# Designing a nanobody against a Cyclobacteriaceae DUF4286 protein

The target, a DUF4286 domain-containing protein: MIVYNITISVDRKIEGEFIRWMKDTYIPMVLNTGYFFDYRFLRLLNHPEEGEGVNFATQFYAETMEKMMGFENQQAHLVQEALEKRFQGEFVFFRSLLESVD

The starting nanobody: QWQLVESGGGLVQAGGSLRLSCTASGFSLSDFYLGWYRQTAGNEREWVAFIATGGETFYADSVKGRFTISRDNAKNTVYLQMNSLKPEDTAVYYCAANRISIRYGRRDIERYWGQGTPVTVSS

The predicted pose of the binder on its target:
């Protein structure tokens, strides 16, 4: 099992708008591609320092590396462009691939 | 029994137009997120367009300004209007529907695919 994890830091003033759009648009759009069978959308509970953004983890679960690479090769740039267009200048993000060790 | 059925494909000259339809039976599309995809021989399916339940639309760069996705919940149908068609648009077109719900503390992700409708654009 492969986890496509996106850690996103957004400006505090847009947190509510970001959460709504992620739930109503981004997450369904990624799932619609058919490469992932599940997701988690999580707020990081660490206390950010003054001037830091609010941090989130969006995790998409693929059964195999082949599914994950299919998404990366075909769809990932398009969904990223949607996020950048919607919140340009108001977020930073980091991507990571995780493998289940259970 | 659920079913998604695409229609409206065919042969068209470059510069022409087609309107694809995808109709659901056995379930209602009103709570579903909808997308169109296309596939050429030897390649994976390529995303073309997406419409959220609230009506916001997204397009692949290759089709922006030429294609329009829309939905008619009363007819249980999603459409893809394809204008200014190019030979590069030749593919089998598929619709997809997904819904996310939480029931008894469990996340349920439903996803349905149509069987596809071929589109050929001749030069």
């Amino acid at each position: 099992m492969i986890v496509y994890n996106i850690t996103i830091s957004v400006d505090r003033k847009i947190e509510g708008e970001f959460i709504r759009w992620m739930k109503d648009t981004y997450i369904p759009m990624v799932l619609n591609t058919g490469y992932f069978f599940d997701y988690r959308f999580l707020r990081l509970l660490n206390h950010p320092e003054e001037g830091e953004g609010v941090n989130f983890a969006t995790q998409f679960y693929a059964e195999t590396m082949e599914k994950m690479m299919g998404f990366e090769n075909q769809q990932a740039h398009l969904v990223q462009e949607a996020l950048e267009k919607r919140f340009q200048g108001e977020f930073v993000f980091f991507r990571s691939l995780l493998e289940s060790v259970d | 029994q659920w079913q998604l059925v695409e229609s409206g494909g065919g042969l068209v000259q470059a510069g022409g137009s087609l309107r694809l339809s995808c109709t659901a039976s056995g379930f209602s599309l009103s709570d579903f997120y909808l997308g169109w995809y296309r596939q050429t021989a030897g390649n994976e399916r390529e995303w073309v367009a997406f419409i959220a339940t609230g009506g916001e639309t997204f397009y692949a760069d290759s089709v922006k300004g030429r294609f329009t996705i829309s939905r008619d919940n009363a007819k249980n149908t999603v459409y893809l209007q394809m204008n200014s068609l190019k030979p590069e648009d030749t593919a089998v077109y598929y619709c997809a529907a997904n819904r996310i719900s939480i029931r008894y503390g469990r996340r349920d992700i439903e996803r349905y695919w149509g069987q596809g409708t071929p589109v050929t654009v001749s030069s």

The target site spans helical residues from Trp21 to Thr33 and Gln74 to Ala82, a short loop, and a strand from Phe37 to Arg40. Numbering is sequential along each chain.

All structures and outcomes here are computed predictions, untested by experiment. Each trial changes the parent sequence, meaning the best binder so far.

## Trial 1

Problem: Binder Phe58 rests on target Trp21, Thr25, Met29 and Ala82, Asn98 hydrogen-bonds to target Pro28 and Asn32, and Arg107 pairs with target Asp38. What happens with glycine, leucine and phenylalanine in their respective places?

Solution: The design ranks far lower, with no reliable pose. The three changes cannot be separated here.

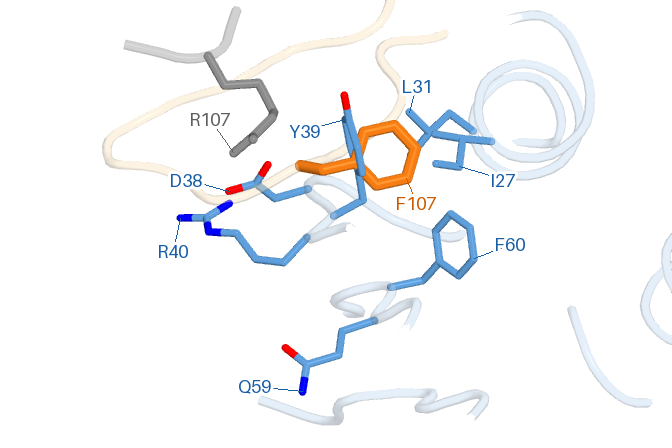
Phenylalanine (orange) in place of Arg107 (gray), overlaid on the parent pose near target Asp38, Tyr39 and Arg40 (blue). In every panel, a dashed line is a polar contact in that particular model; some don't hold up in repeat predictions, and the text doesn't count them.

## Trial 2

Problem: Phe50, in the binder's CDR2 loop, lies against target Pro28, Met29 and Asn32. How does tyrosine fare in its place?

Solution: Predicted binding is greatly reduced, and the pose is uncertain. The added hydroxyl may be costly to bury against proline and methionine.

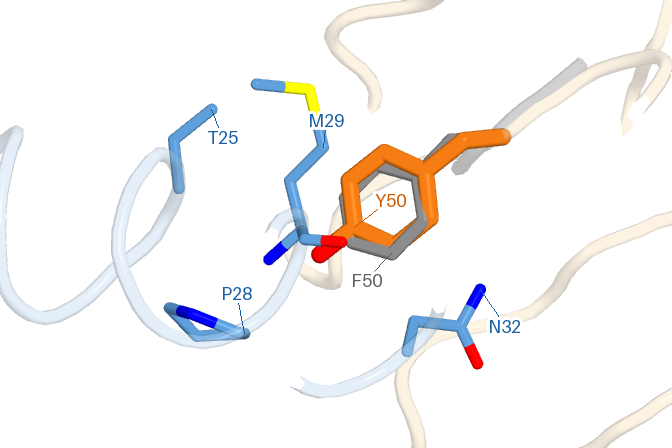
Tyrosine in place of Phe50, near target Pro28, Met29 and Asn32.

## Trial 3

Problem: CDR3 Ala96 only grazes target Asn32. What does asparagine in its place do?

Solution: Predicted binding is essentially unchanged, so the parent sequence stays. Asn96 hydrogen-bonds to the side chain and backbone of target Asn32, but binder Ile109 loses contact with target Tyr39, perhaps cancelling the gain.

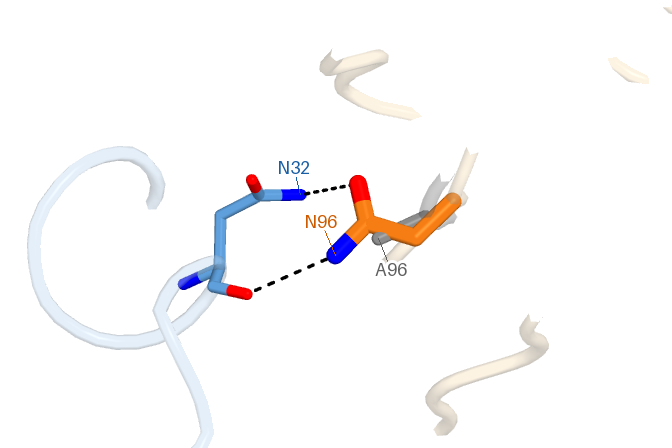
Asparagine in place of Ala96, beside target Asn32.

## Trial 4

Problem: Binder Glu56 hydrogen-bonds to target Trp21, while binder Phe50 and Ala96 adjoin target Asn32. What follows from tyrosine in place of Phe50, threonine in place of Glu56 and serine in place of Ala96?

Solution: This is expected to be a much weaker binder, and it has no dependable pose. Tyr50 could suffice to explain that, given trial 2.

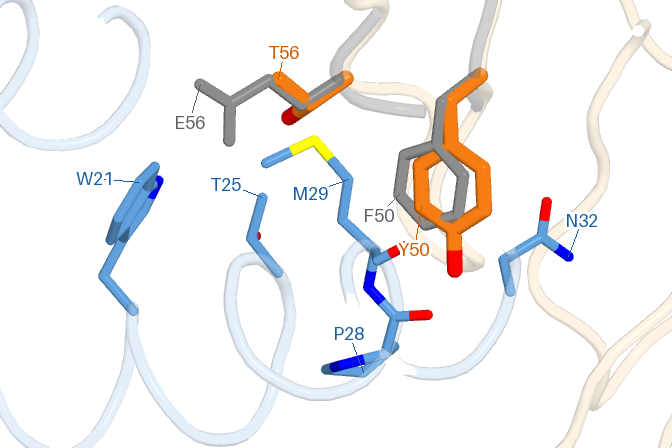
Tyrosine and threonine in place of Phe50 and Glu56, overlaid on the parent pose near target Trp21 and Met29.

## Trial 5

Problem: CDR3 Ile100 nestles against target Pro28, Leu31 and Tyr39. How does methionine in its place compare?

Solution: It ranks lower. Met100 keeps those contacts and reaches target Ile27, but binder Tyr37 lets go of target Thr33, among other adjustments. The longer, more flexible side chain may unsettle the surrounding fit.

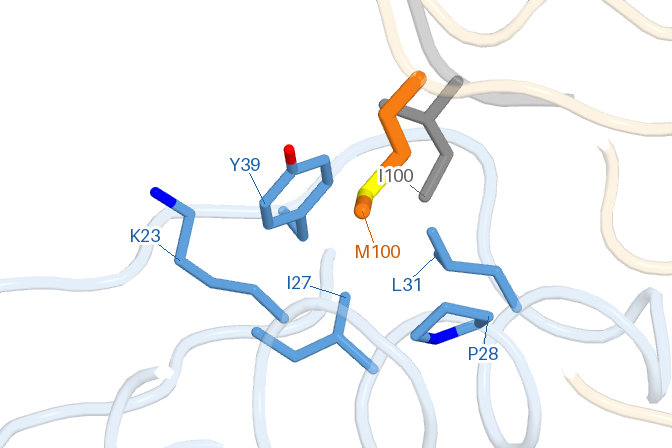
Methionine in place of Ile100, near target Ile27, Pro28, Leu31 and Tyr39.

## Trial 6

Problem: CDR3 Arg107 forms a salt bridge with target Asp38, hydrogen-bonds to the target's Tyr39 backbone and lies against the like-charged target Arg40. What about alanine in its place?

Solution: The change is predicted to be very damaging, leaving no trustworthy pose. Arginine's hold on the strand apparently outweighs any repulsion.

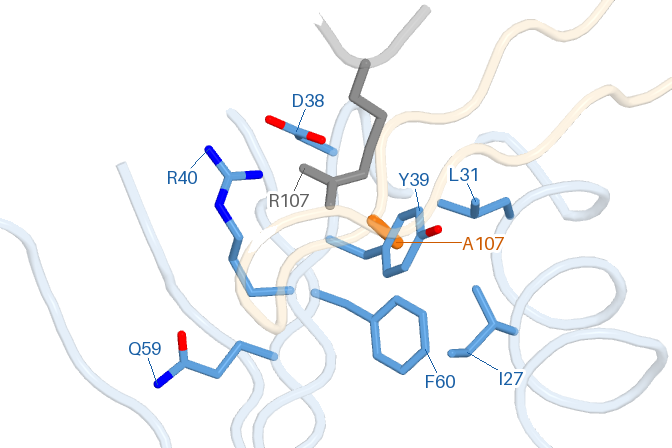
Alanine in place of Arg107, overlaid on the parent pose near target Asp38, Tyr39 and Arg40.

## Trial 7

Problem: CDR2 Thr53 has no consistent contact with the target. Does isoleucine in its place matter?

Solution: Predicted binding is improved, and this becomes the parent sequence. Ile53 makes no lasting contact either, so the contacts do not explain the gain.

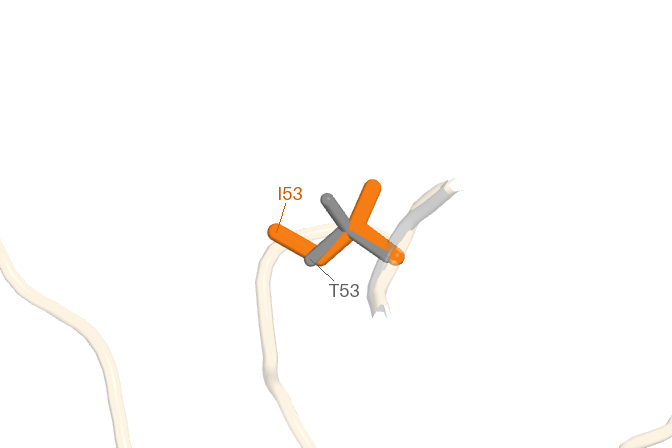
Isoleucine in place of Thr53, with no target residue close enough to draw.

## Trial 8

Problem: CDR1 Tyr33 touches target Asp24 and Pro28, hydrogen-bonding to the former's backbone. What does histidine in its place bring?

Solution: The design ranks higher and is carried forward. His33 keeps only the Pro28 contact, while binder Ile100 now reaches target Ile27. A smaller ring may let CDR3 settle closer to the helix.

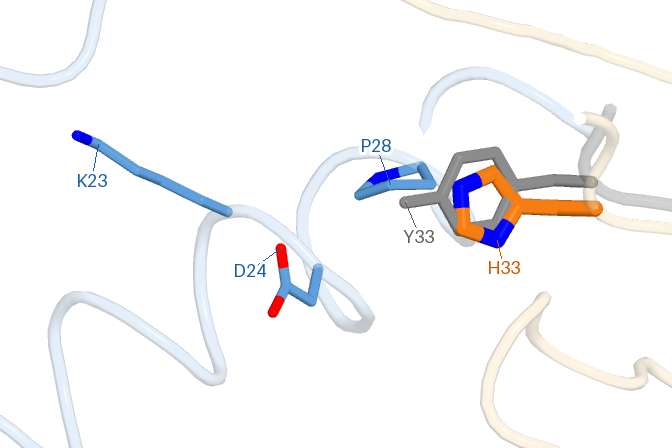
Histidine in place of Tyr33, near target Asp24 and Pro28.

## Trial 9

Problem: Binder Ala96 grazes target Asn32, Arg107 pairs with target Asp38, and Ile109 covers target Leu31, Asp38 and Tyr39. What if tryptophan, aspartate and lysine take their respective places?

Solution: The design is far inferior by the score. In a different pose, Trp96 meets target Met69 and Glu72, while Asp107 and Lys109 find no stable partner. Reversing the charge opposite target Asp38 plausibly contributes.

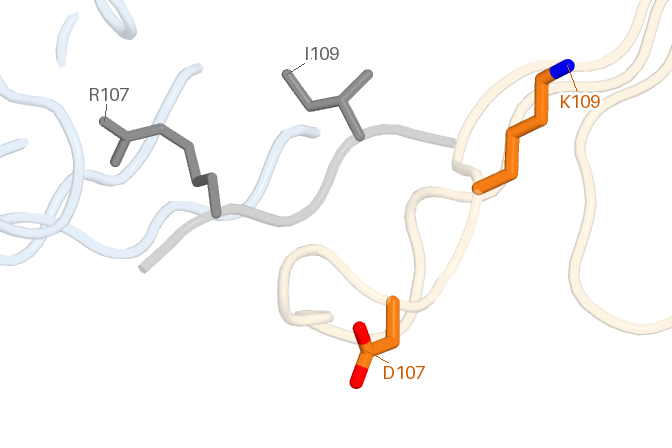
Aspartate and lysine in place of Arg107 and Ile109, with the parent overlaid on the new pose and no target residue nearby.

## Trial 10

Problem: CDR1 Leu29 makes no sustained target contact. What is the effect of isoleucine in its place?

Solution: The change is predicted to be tolerated, ranking about level, and is not kept. Ile29 also stays off the target, though a backbone hydrogen bond from binder Arg45 to target Gln75 disappears.

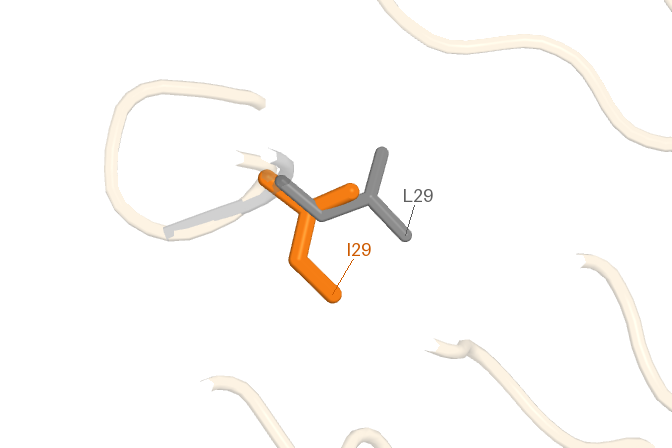
Isoleucine in place of Leu29, with no target residue in range.

## Trial 11

Problem: CDR3 Asn98 hydrogen-bonds to target Asn32 and the backbone of target Pro28. How does leucine in its place fare alone?

Solution: Predicted binding is sharply reduced. Leu98 touches Pro28, but its side chain cannot hydrogen-bond, which probably matters in this pose. Binder Arg111 also loses its bond to the target's Asn32 backbone.

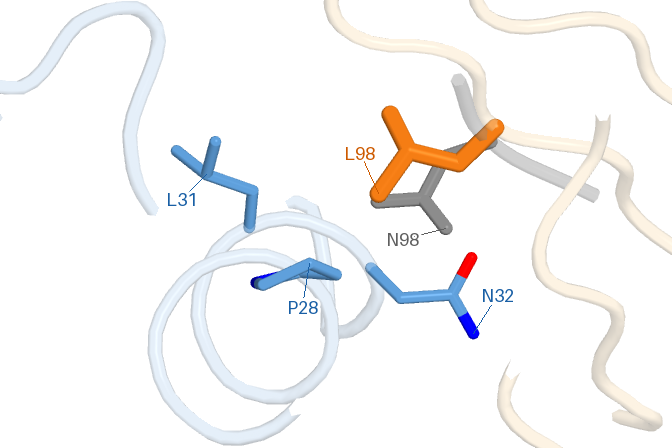
Leucine in place of Asn98, near target Pro28, Leu31 and Asn32.

## Trial 12

Problem: Binder His33 touches target Pro28, Phe58 spans target Trp21, Thr25, Met29 and Ala82, and Arg111 meets target Asn32 and Gly34. What comes of serine, asparagine and glutamine in their respective places?

Solution: The design ranks much lower. Ser33 hardly reaches the target, Asn58 retains only target Met29, and Gln111 bonds to the target's Leu31 backbone. Lost ring packing is a likely cause, though no change is isolated.

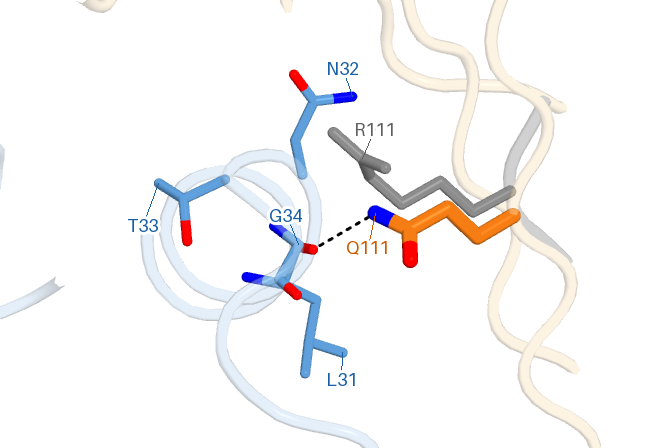
Glutamine in place of Arg111, near target Leu31, Asn32 and Gly34.

## Trial 13

Problem: CDR1 Leu34 brushes target Asn32, binder Asn98 bonds to target Pro28 and Asn32, and binder Ile109 covers target Leu31, Asp38 and Tyr39. What about phenylalanine, methionine and leucine in their respective places?

Solution: This is expected to be a stronger binder and becomes the parent sequence. The pose shifts: Leu109 lies on target Pro28, Leu31 and Asn32, Met98 skims target Asn32, and Phe34 has no regular contact. Binder Trp47, Ala52 and Ile53 gain contacts with target Met29, Thr25 and Asp24, respectively, while binder Tyr37 leaves target Thr33. Broader packing along the helix may repay the lost hydrogen bonds, but the credit belongs to the combination.

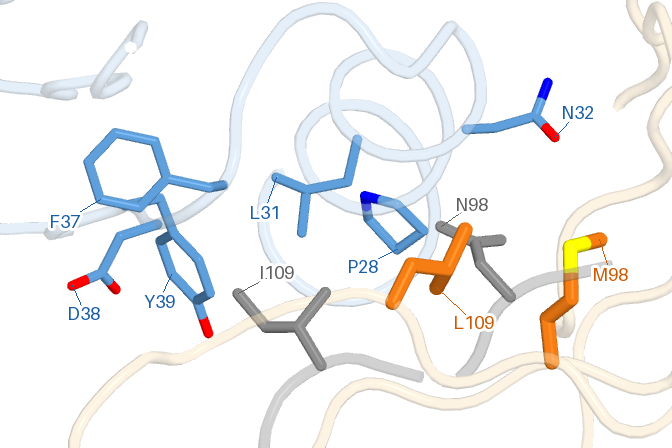
Leucine and methionine in place of Ile109 and Asn98, near target Pro28, Leu31 and Asn32.

## Trial 14

Problem: In the shifted pose, binder Phe50 still covers target Pro28, Met29 and Asn32. How does tyrosine in its place do now?

Solution: It ranks far lower. Tyr50 bonds to the target's Met29 backbone but leaves Pro28, and the pose moves, pulling binder Ala52 and Ile53 off the helix. Satisfying the hydroxyl seems to cost CDR2 its packing.

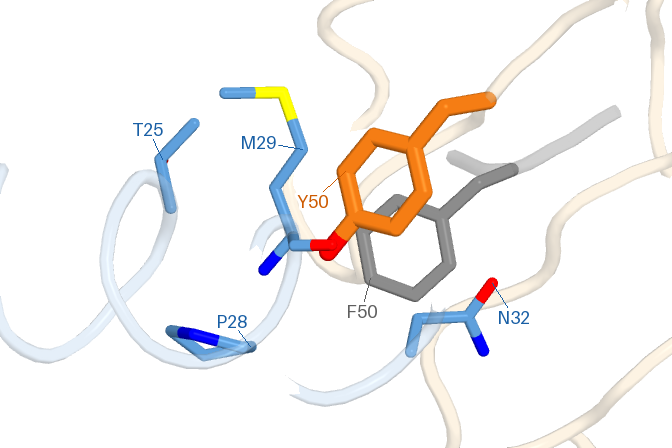
Tyrosine in place of Phe50, beside target Thr25, Pro28, Met29 and Asn32.

## Trial 15

Problem: What about valine in place of Phe50, facing the same three target residues?

Solution: Predicted binding is greatly reduced, and no convincing pose emerges. Valine is nonpolar but probably too short to cover this patch.

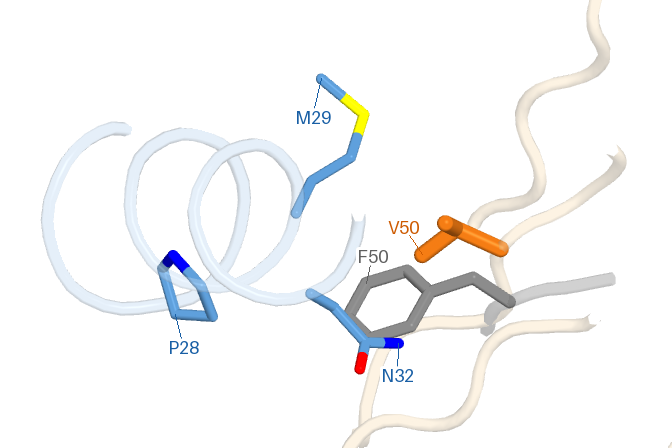
Valine in place of Phe50, near target Pro28, Met29 and Asn32.

## Trial 16

Problem: CDR2 Ala52, Glu56 and Phe58 all touch target Thr25. Glu56 also bonds to target Trp21, and Phe58 meets target Met29 and Ala82. What happens with histidine in place of Ala52, lysine in place of Glu56 and arginine in place of Phe58?

Solution: Together they are predicted to be very damaging, and the pose is unresolved. Added bulk and positive charge may suit this largely uncharged surface poorly.

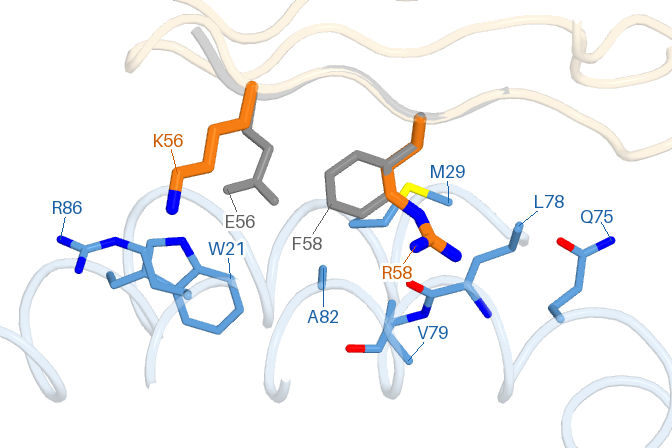
Arginine and lysine in place of Phe58 and Glu56, overlaid on the parent pose near target Trp21, Met29 and Ala82.

## What the target favors

The best design comes from trial 13 and ranks far above the start, carrying His33, Phe34, Ile53, Met98 and Leu109.

Its sequence: QWQLVESGGGLVQAGGSLRLSCTASGFSLSDFHFGWYRQTAGNEREWVAFIAIGGETFYADSVKGRFTISRDNAKNTVYLQMNSLKPEDTAVYYCAAMRISIRYGRRDLERYWGQGTPVTVSS

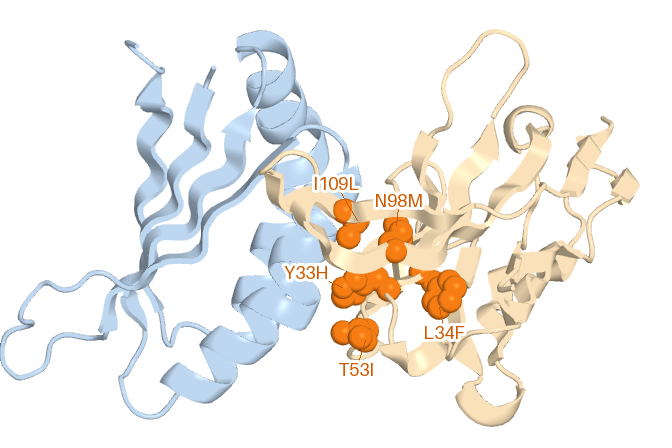
The final complex, with the target pale blue, the binder pale orange and the changed side chains as orange spheres.

The predictions favor nonpolar cover for the target helix around Pro28, Met29 and Leu31, supplied by binder Trp47, Phe50, Phe58, Ile100 and Leu109. Binder position 50 prefers phenylalanine to tyrosine or valine, 100 prefers isoleucine to methionine, and 33 prefers histidine to tyrosine. Isoleucine is favored at 53, for unclear reasons, and arginine at 107, against the target strand.

The predictions argue against removing binder Arg107 or putting leucine alone in place of Asn98, although methionine there is accepted alongside Phe34 and Leu109. They also favor keeping the binder's Phe58 ring and Glu56 hydrogen bond and avoiding positive charge at both positions, though that evidence comes only from combined changes.